# Mutational analysis of a minibinder against an SCP2 domain

The surface covered by the binder was a largely hydrophobic stretch of helices and strands, interspersed with polar side chains, on an SCP2 domain-containing protein from an Actinomycetes bacterium. The 64-residue binder laid its second helix along this surface, with its first and third helices contacting the flanks.

Target sequence: MAVKFLSEEWTQAVQDALNSNDAFKSSAGSQSAKVVQVVNGPDGETKYWFKLEGGAASLGLGDLPDGTPDATITQDYDTAKALATNELTGTAAYMSGKLRVSGDLMKLMQLQGALGQMPAALKDVDVEY

Starting binder: MPRSESEKKFVVRLLERAERAMRKAGVKGLANQFAANFMVALLLSKPSRKEKERYVEEFIKALQ

The two are predicted to dock like this:
Amino acid sequence: MAVKFLSEEWTQAVQDALNSNDAFKSSAGSQSAKVVQVVNGPDGETKYWFKLEGGAASLGLGDLPDGTPDATITQDYDTAKALATNELTGTAAYMSGKLRVSGDLMKLMQLQGALGQMPAALKDVDVEY
Amino acid sequence: MPRSESEKKFVVRLLERAERAMRKAGVKGLANQFAANFMVALLLSKPSRKEKERYVEEFIKALQ
């Protein structure tokens, strides 16, 4: 069953998929990272946060509940949708300024090991845009 | 954050390499969206070209 992008159900589905994948959990180890994502759509700005903490991933809508994000990633709703439908590449989004990254990026080093496992963990999460 | 057009072009070359590997692996949907987002962030987090290259190599190996 598809979940709506940026819904509560979507945050739960993503969190469950990551935490159910053994390779992701192994790669995450005891690493920590906090990332906020800002999505600007026709109905305004929606934020969600991603945390890697204590060997697990978590996601939620709104502001990061604790501390300062290591990075903030900003894009329009249409950009996120186009990346998901393979109509836009990450390269093209970066080159054109449609995907923007800010923050104290040196702290993201801990996400490195887990990122390689995200494609496999998320491949079956069905999202409605 | 890239300081010059030369560093931006270098990051772009690495992104293209990672993206070719993702396409070969059949990465689609949310997986592609998230990989694009975090790959850009992580490449920008690495202080040197050598570390950026090593990260892309490790990412590609993880896809296989």

All structures were modelled, and every effect on binding is a prediction drawn from them, not a measurement. Each variant was built on and compared with the template, the best design up to that point, and its mutations were carried forward only where stated. Residues belong to the binder unless labelled as the target's.

## 1. Gln33Tyr, Asn37Thr and Pro47Ala

In helix 2, Gln33 touched target Phe5, Ala80, Leu83 and Ala84 and hydrogen-bonded to target Tyr129, while Asn37 bonded to target Gln75. Loop residue Pro47 had no lasting contact. With these mutations, binding would probably be improved, and the variant became the template.

Tyr33 kept the nonpolar contacts and bonded instead to target Gln37, Tyr48 and Gln75. Thr37 also bonded to target Gln37, and Ala47 met target Met106 and Met109. Tyrosine's ring and hydroxyl plausibly suited this mixed site, although its contribution was not isolated.

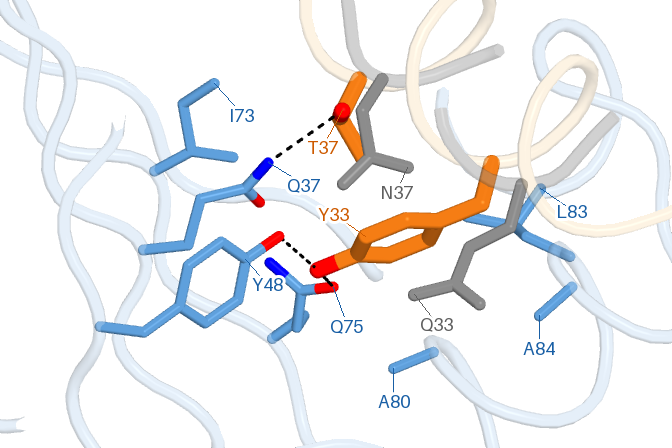
Gln33Tyr and Asn37Thr, with old side chains gray and new ones orange, beside target Gln37, Tyr48 and Gln75 in blue. The close-ups each come from a single predicted structure, whose polar contacts are dashed; the text goes by what most predictions agree on, which may be fewer bonds.

## 2. Leu15Ile, Ala31Lys and Glu58Lys

Leu15 in helix 1 rested on target Thr91 and Tyr94, Ala31 in helix 2 on target Pro119, and Glu58 in helix 3 on target Gln112. The mutations left the predicted hold on the target far looser.

Those contacts survived, and Lys31 added target Leu122 and Lys123. Repulsion between the lysines, or poorer helical packing by β-branched isoleucine, may have been responsible.

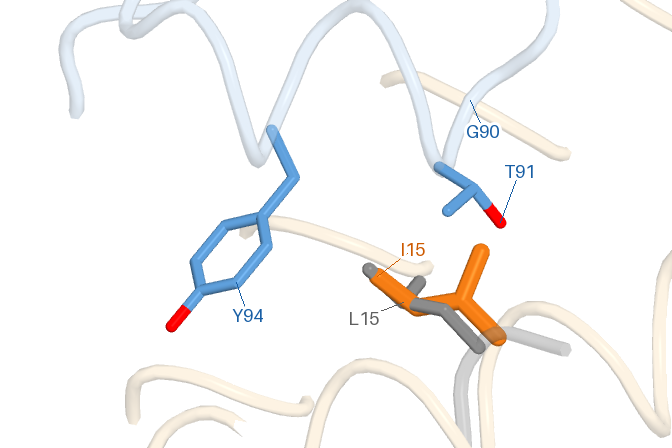
Leu15Ile beside target Gly90, Thr91 and Tyr94.

## 3. Arg3Gln and Phe38Leu

Near the amino terminus, Arg3 grazed target Tyr94; in helix 2, Phe38 sat among target Val35, Phe50, Ile73, Leu111 and Leu115. Computed binding held steady against the template.

Gln3 made no persistent contact. Leu38 gave up target Phe50 and Ile73 but reached target Met118, suggesting that this hydrophobic pocket did not require a ring.

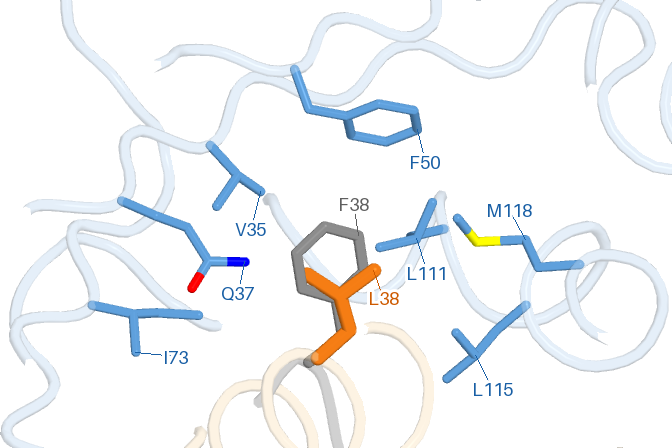
Phe38Leu among target Val35, Phe50, Ile73 and Met118.

## 4. Asn32Arg, Phe38Tyr and Ala47Val

Asn32 in helix 2 bonded to the backbone of target Leu83 and Leu88, Phe38 occupied its pocket, and Ala47 touched target Met106 and Met109. The variant was a weaker predicted binder than the template.

All three replacements kept these contacts, and Arg32 added a bond to target Asn86, so the contacts offered little explanation. Burying the Tyr38 hydroxyl without a partner was one possible cost.

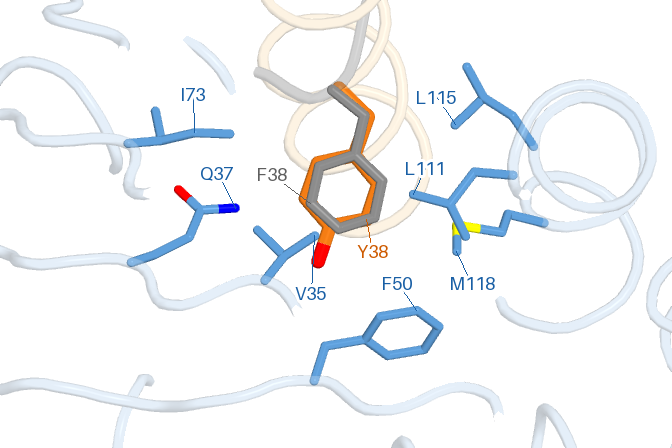
Phe38Tyr among target Val35, Phe50, Leu111 and Leu115.

## 5. Leu15Glu, Ala41Val and Tyr55Phe

Leu15 lay against target Thr91 and Tyr94, Ala41 in helix 2 against target Ile73 and Val101, and Tyr55 in helix 3 against target Met109 and Gln112. If tested, this variant would be expected to fall far behind the template.

Glu15 bonded to target Thr89, Gly90 and Thr91, but positions 11, 12 and 15 all lost target Tyr94. Val41 shifted toward target Leu105 and Leu108, and Phe55 touched target Gln112 and Gly116. The new hydrogen bonds probably could not replace the nonpolar packing of helix 1.

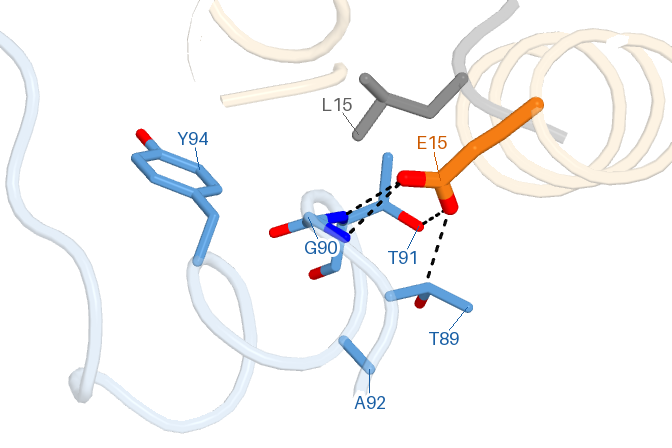
Leu15Glu beside target Thr89, Thr91 and Tyr94.

## 6. Glu19Ala, Tyr33Val and Glu58Asp

Glu19 in helix 1 bonded to target Gly90 and Thr91, Tyr33 held its three polar partners, and Glu58 touched target Gln112. These mutations would probably compromise binding severely.

Ala19 only brushed target Thr89, and Val33 retained just target Leu83 and Ala84. A new bond from Asp58 to target Gln112 apparently could not offset the loss of two hydrogen-bond networks.

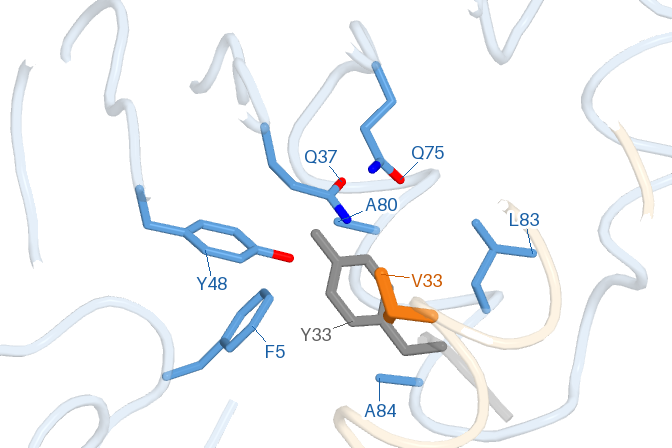
Tyr33Val beside target Gln37, Tyr48, Leu83 and Ala84.

## 7. Leu30Glu and Thr37Asn

At the start of helix 2, Leu30 contacted target Phe5, Trp10, Val125 and Val127; further along, Thr37 bonded to target Gln37. The pair left the modelled hold about as it was.

Glu30 kept most of the packing and bonded to target Trp10 and Tyr129, which may have compensated for its charge. Asn37 bonded to target Gln75 as Tyr33 released it, seemingly an even exchange.

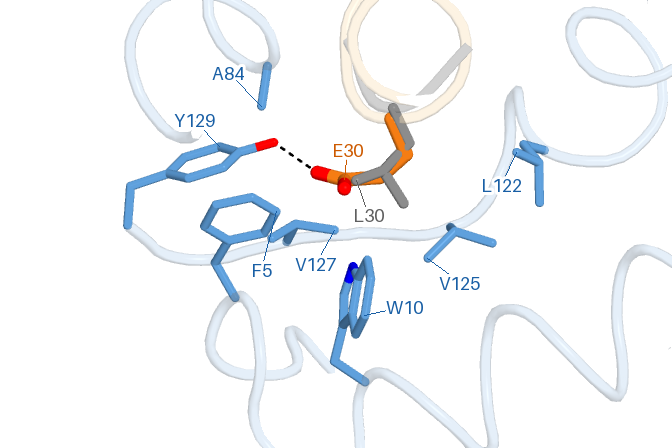
Leu30Glu beside target Phe5, Trp10 and Tyr129.

## 8. Glu19Asn, Leu30Trp and Phe59Glu

Glu19 bonded to target Gly90 and Thr91, Leu30 adjoined target Trp10, and Phe59 in helix 3 covered target Leu115 and Gly116. Predicted binding deteriorated sharply.

The binder could not be placed reliably, so new contacts could not be assigned. Crowding by tryptophan, a charge on a nonpolar patch and removal of the carboxylate at position 19 were all possible causes.

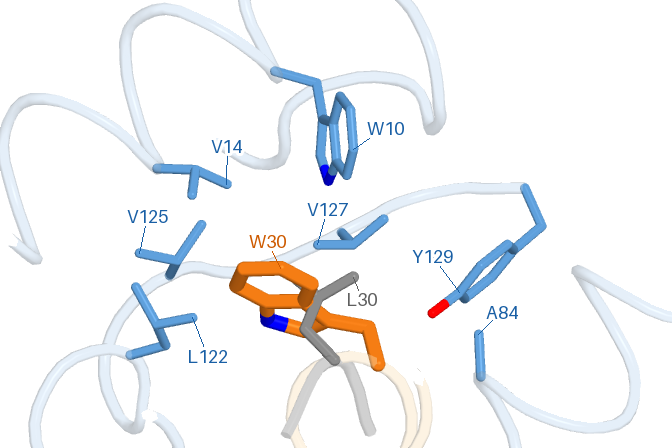
Leu30Trp with target Trp10, Val125 and Val127.

## 9. Ser45Thr, Lys46Arg and Leu63Arg

In the loop after helix 2, Ser45 touched target Leu105 and Met106, and Lys46 grazed the latter. Leu63 in helix 3 met target Pro119. The variant was predicted to bind about as well as the template.

Thr45 made only marginal contacts and Arg46 no stable ones, while Arg63 added a bond to the backbone of target Gly116. Small losses and gains may have cancelled.

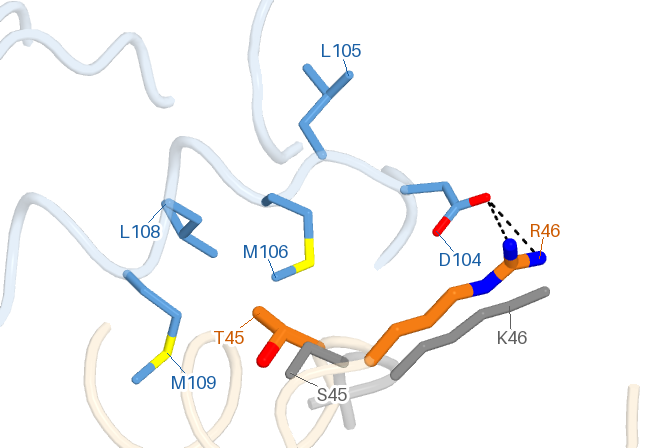
Ser45Thr and Lys46Arg near target Leu105, Met106 and Met109.

## 10. Leu15Met, Glu16Asp and Met39Ala

Leu15 and Glu16 in helix 1 both contacted target Thr91, while Met39 in helix 2 skimmed target Leu115. In a test, this combination would be expected to trail the template.

Met15 kept leucine's partners, Asp16 bonded to target Thr91, and Ala39 had no regular partner. Phe38 lost target Ile73, but the contacts did not clearly account for the decline.

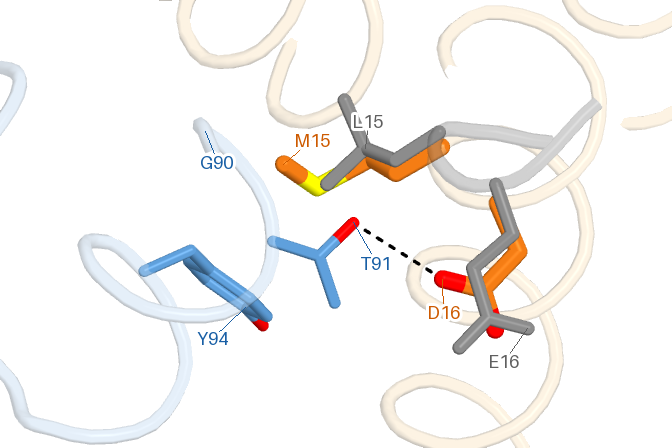
Leu15Met and Glu16Asp beside target Gly90, Thr91 and Tyr94.

## 11. Glu19Leu and Tyr33Arg

Glu19 tied helix 1 to target Gly90 and Thr91, and Tyr33 bonded to target Gln37, Tyr48 and Gln75. Were both replaced in this way, binding would probably be greatly impaired.

Arg33 reproduced the three bonds but lost target Leu83. Leu19 merely touched target Thr89, and Val11, Val12 and Leu15 parted from target Tyr94, suggesting that the carboxylate had helped to seat helix 1.

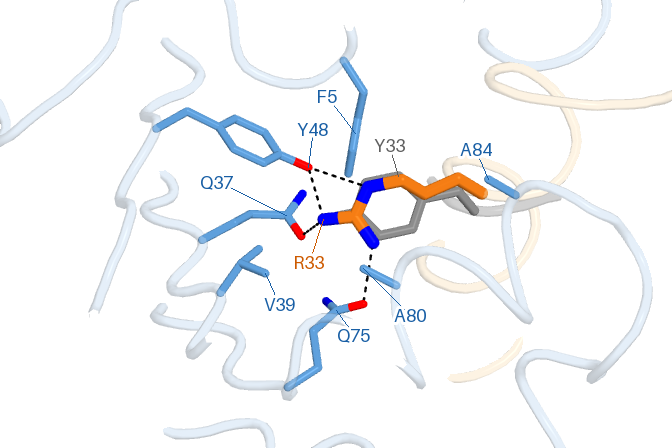
Tyr33Arg beside target Gln37, Tyr48 and Gln75.

## 12. Leu15Ala, Phe34Leu and Ser45Pro

Phe34 in helix 2 nestled among target Trp10, Val14, Tyr48, Met118 and Leu122. Leu15 contacted target Thr91 and Tyr94, and Ser45 target Leu105 and Met106. The mutations left the computed grip much looser.

Ala15 and Leu34 made only glancing contacts, whereas Pro45 kept serine's partners and added target Met109. Underfilling two packing sites was the likeliest explanation.

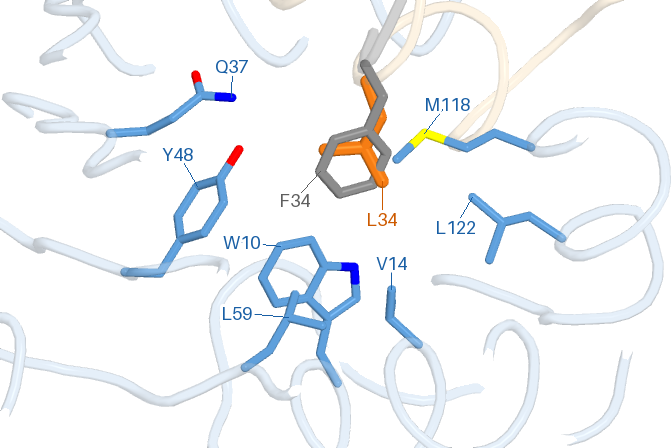
Phe34Leu among target Trp10, Val14, Tyr48 and Leu122.

## 13. Tyr33Met, Leu44Glu and Ala62Tyr

Tyr33 supplied three hydrogen bonds, Leu44 at the end of helix 2 lay on target Tyr94 and Val101, and Ala62 in helix 3 met target Gly116. Modelled binding declined relative to the template.

Met33 packed without hydrogen bonds. Glu44 bonded to target Tyr94, and the Tyr62 backbone to target Gln117. The missing hydroxyl at position 33, or a charge beside target Val101, may have outweighed these gains.

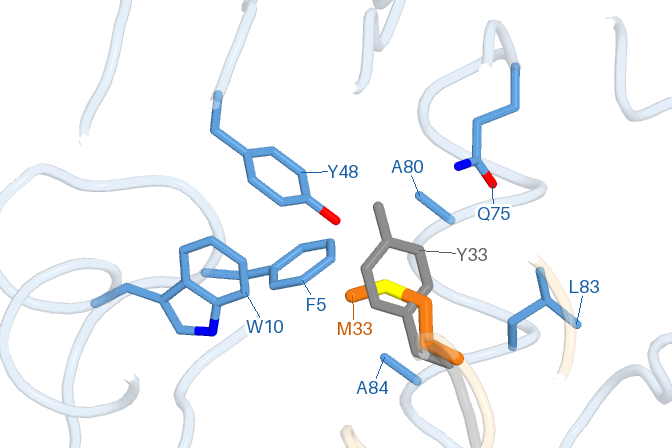
Tyr33Met beside target Phe5, Trp10, Tyr48 and Gln75.

## 14. Asn32Leu, Ser45Met and Lys46Phe

Asn32 bonded to the backbone of target Leu83 and Leu88, while Ser45 and Lys46 lay by target Met106. Set against the template, the variant was a far weaker predicted binder.

Leu32 lost both bonds. Met45 spread from target Val101 to Leu108, and Phe46 met target Leu105 and Met109. The added bulk may have strained the loop, or leucine may have left target backbone groups unpaired.

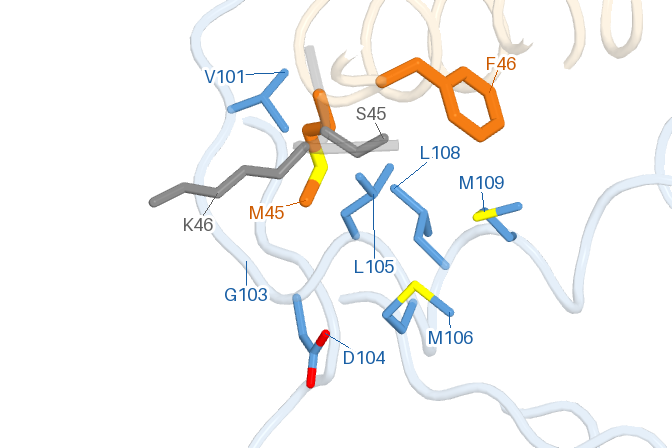
Ser45Met and Lys46Phe near target Val101, Leu105 and Met109.

## 15. Thr37Gln and Phe38Tyr

Thr37 bonded to target Gln37, and Phe38 filled the neighbouring hydrophobic pocket. If tested, the pair would be expected to finish behind the template.

The binder's new Gln37 bonded to target Gln37 and Gln75, while Tyr33 lost its bonds to both, suggesting competition. Tyr38 lost target Phe50, and its hydroxyl again found no partner on the target.

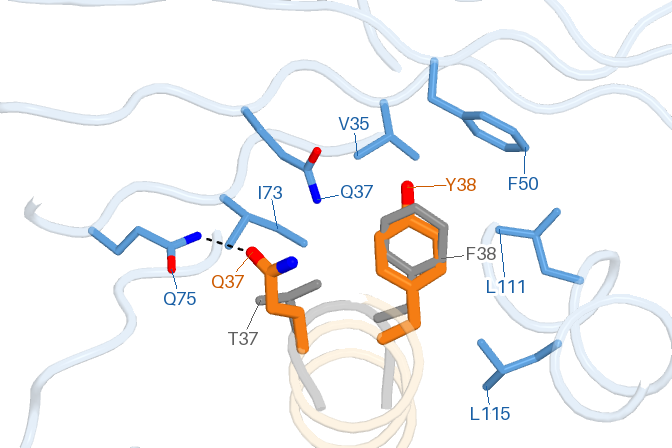
Thr37Gln and Phe38Tyr beside target Gln37, Phe50 and Gln75.

## 16. Glu19Asp and Tyr55Phe

Glu19 bonded to target Gly90 and Thr91, and Tyr55 touched target Met109 and Gln112. With both mutations, binding would probably be improved, and this variant became the template.

Asp19 bonded to the backbone and side chain of target Thr91, which also gained bonds with the Leu15 and Glu16 backbones. The shorter acid may have drawn helix 1 closer. Phe55 added target Leu111 and Leu115, although its presence in variant 5 showed that it did not guarantee a gain.

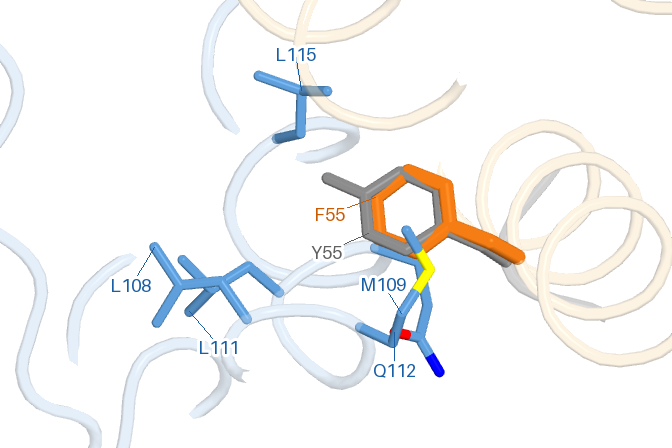
Tyr55Phe beside target Met109, Leu111, Gln112 and Leu115.

## 17. Val12Ala, Gly29Val and Lys46Leu

Val12 in helix 1 contacted target Tyr94 and Met95. The backbones of loop residues Gly29 and Lys46 bonded to target Asn86 and Asp104, respectively. The mutations left the predicted hold far looser.

Ala12 kept only target Met95, Val29 met target Thr85, and Leu46 met target Met109. Both backbone bonds vanished, as did one from Val27 to target Asn86, perhaps because that turn needed glycine's flexibility.

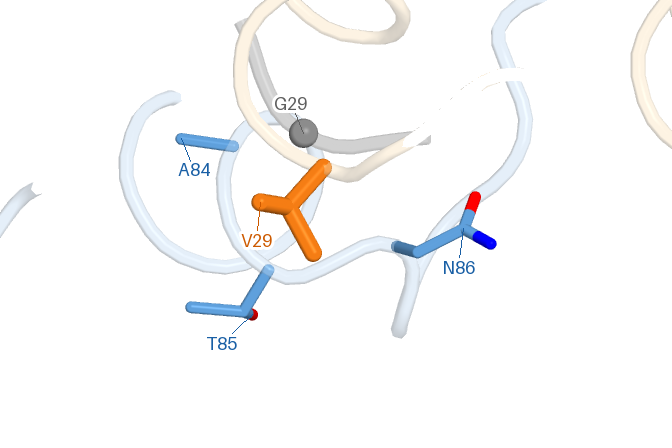
Gly29Val beside target Ala84, Thr85 and Asn86.

## 18. Asp19Thr, Ala36Val and Leu44Phe

Asp19 bonded to target Thr91, Ala36 in helix 2 lightly touched target Leu83, Gly90 and Leu99, and Leu44 contacted target Tyr94 and Val101. Computed binding deteriorated greatly.

Val36 settled against target Leu83 and Gly90, and Phe44 kept leucine's partners. Positions 15, 16 and 19 all lost their bonds to target Thr91, again suggesting a need for the carboxylate.

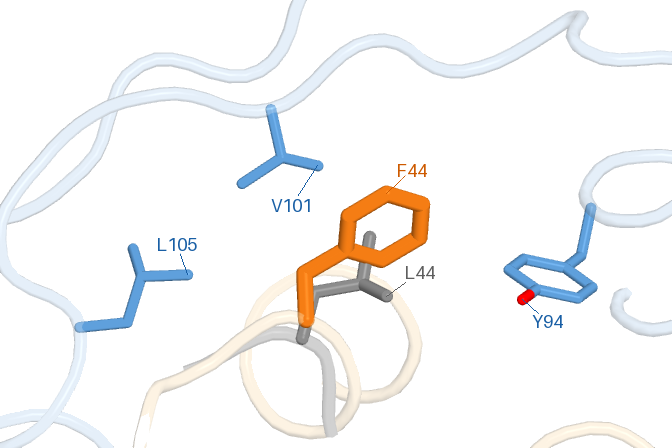
Leu44Phe beside target Tyr94, Val101 and Leu105.

## 19. Leu44Gln, Lys46Asp and Leu63Ile

Leu44 lay on target Tyr94 and Val101, Lys46 on target Asp104, and Leu63 on target Gly116 and Pro119. The variant was a stronger predicted binder than the template and replaced it.

Gln44 and Ile63 kept the same partners, Asp46 moved to target Met106, and Phe38 regained target Ile73 and Leu111, lost in variant 16. Helix 2 may have seated better, but the contacts singled out no mutation.

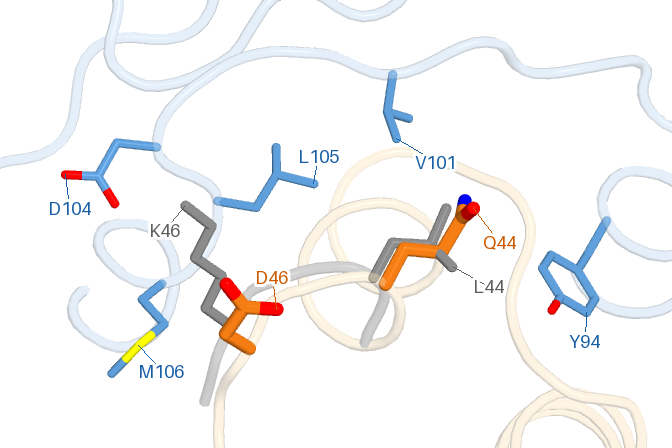
Leu44Gln and Lys46Asp near target Tyr94, Val101, Asp104 and Met106.

## The resulting design

Variant 19 was the best overall, with a confidently modelled interface and far better predicted binding than the start. It carried Glu19Asp, Gln33Tyr, Asn37Thr, Leu44Gln, Lys46Asp, Pro47Ala, Tyr55Phe and Leu63Ile.

Final binder: MPRSESEKKFVVRLLERADRAMRKAGVKGLANYFAATFMVALLQSDASRKEKERFVEEFIKAIQ

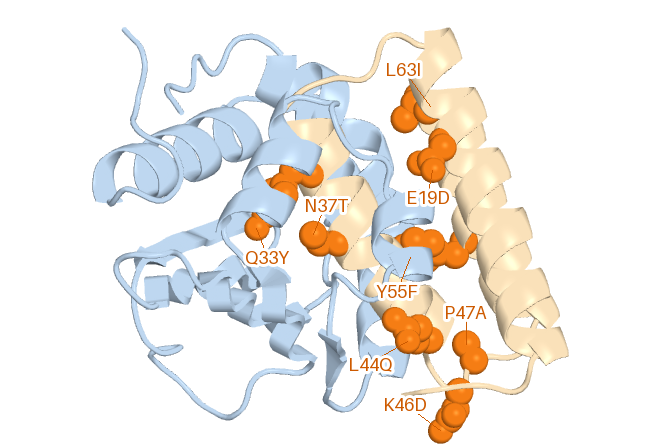
The final complex, with the target pale blue, the binder pale orange and side chains that differ from the start as orange spheres.

## What the target asked of a binder

Because mutations came in groups, preferences at single positions remained inferences. Helix 2 carried most of the interface, and there the predictions favoured tyrosine at 33 for combined packing and hydrogen bonding, a large aromatic at 34, and phenylalanine or leucine at 38. Compact polar residues suited 32 and 37, and glycine suited the preceding turn at 29.

On the flanks, they favoured valine at 12 and leucine at 15 against target Tyr94, an acid at 19 facing target Thr91, and nonpolar rings at 55 and 59 over target Leu115. Positions 30 and 63 tolerated charged residues that found hydrogen-bond partners, and glutamine was accommodated at 44.

The predictions argued against removing the acid at 19, replacing Leu15 or Tyr33, shrinking Phe34, adding a hydroxyl at 38, and placing bulky hydrophobic side chains at loop positions 45 and 46.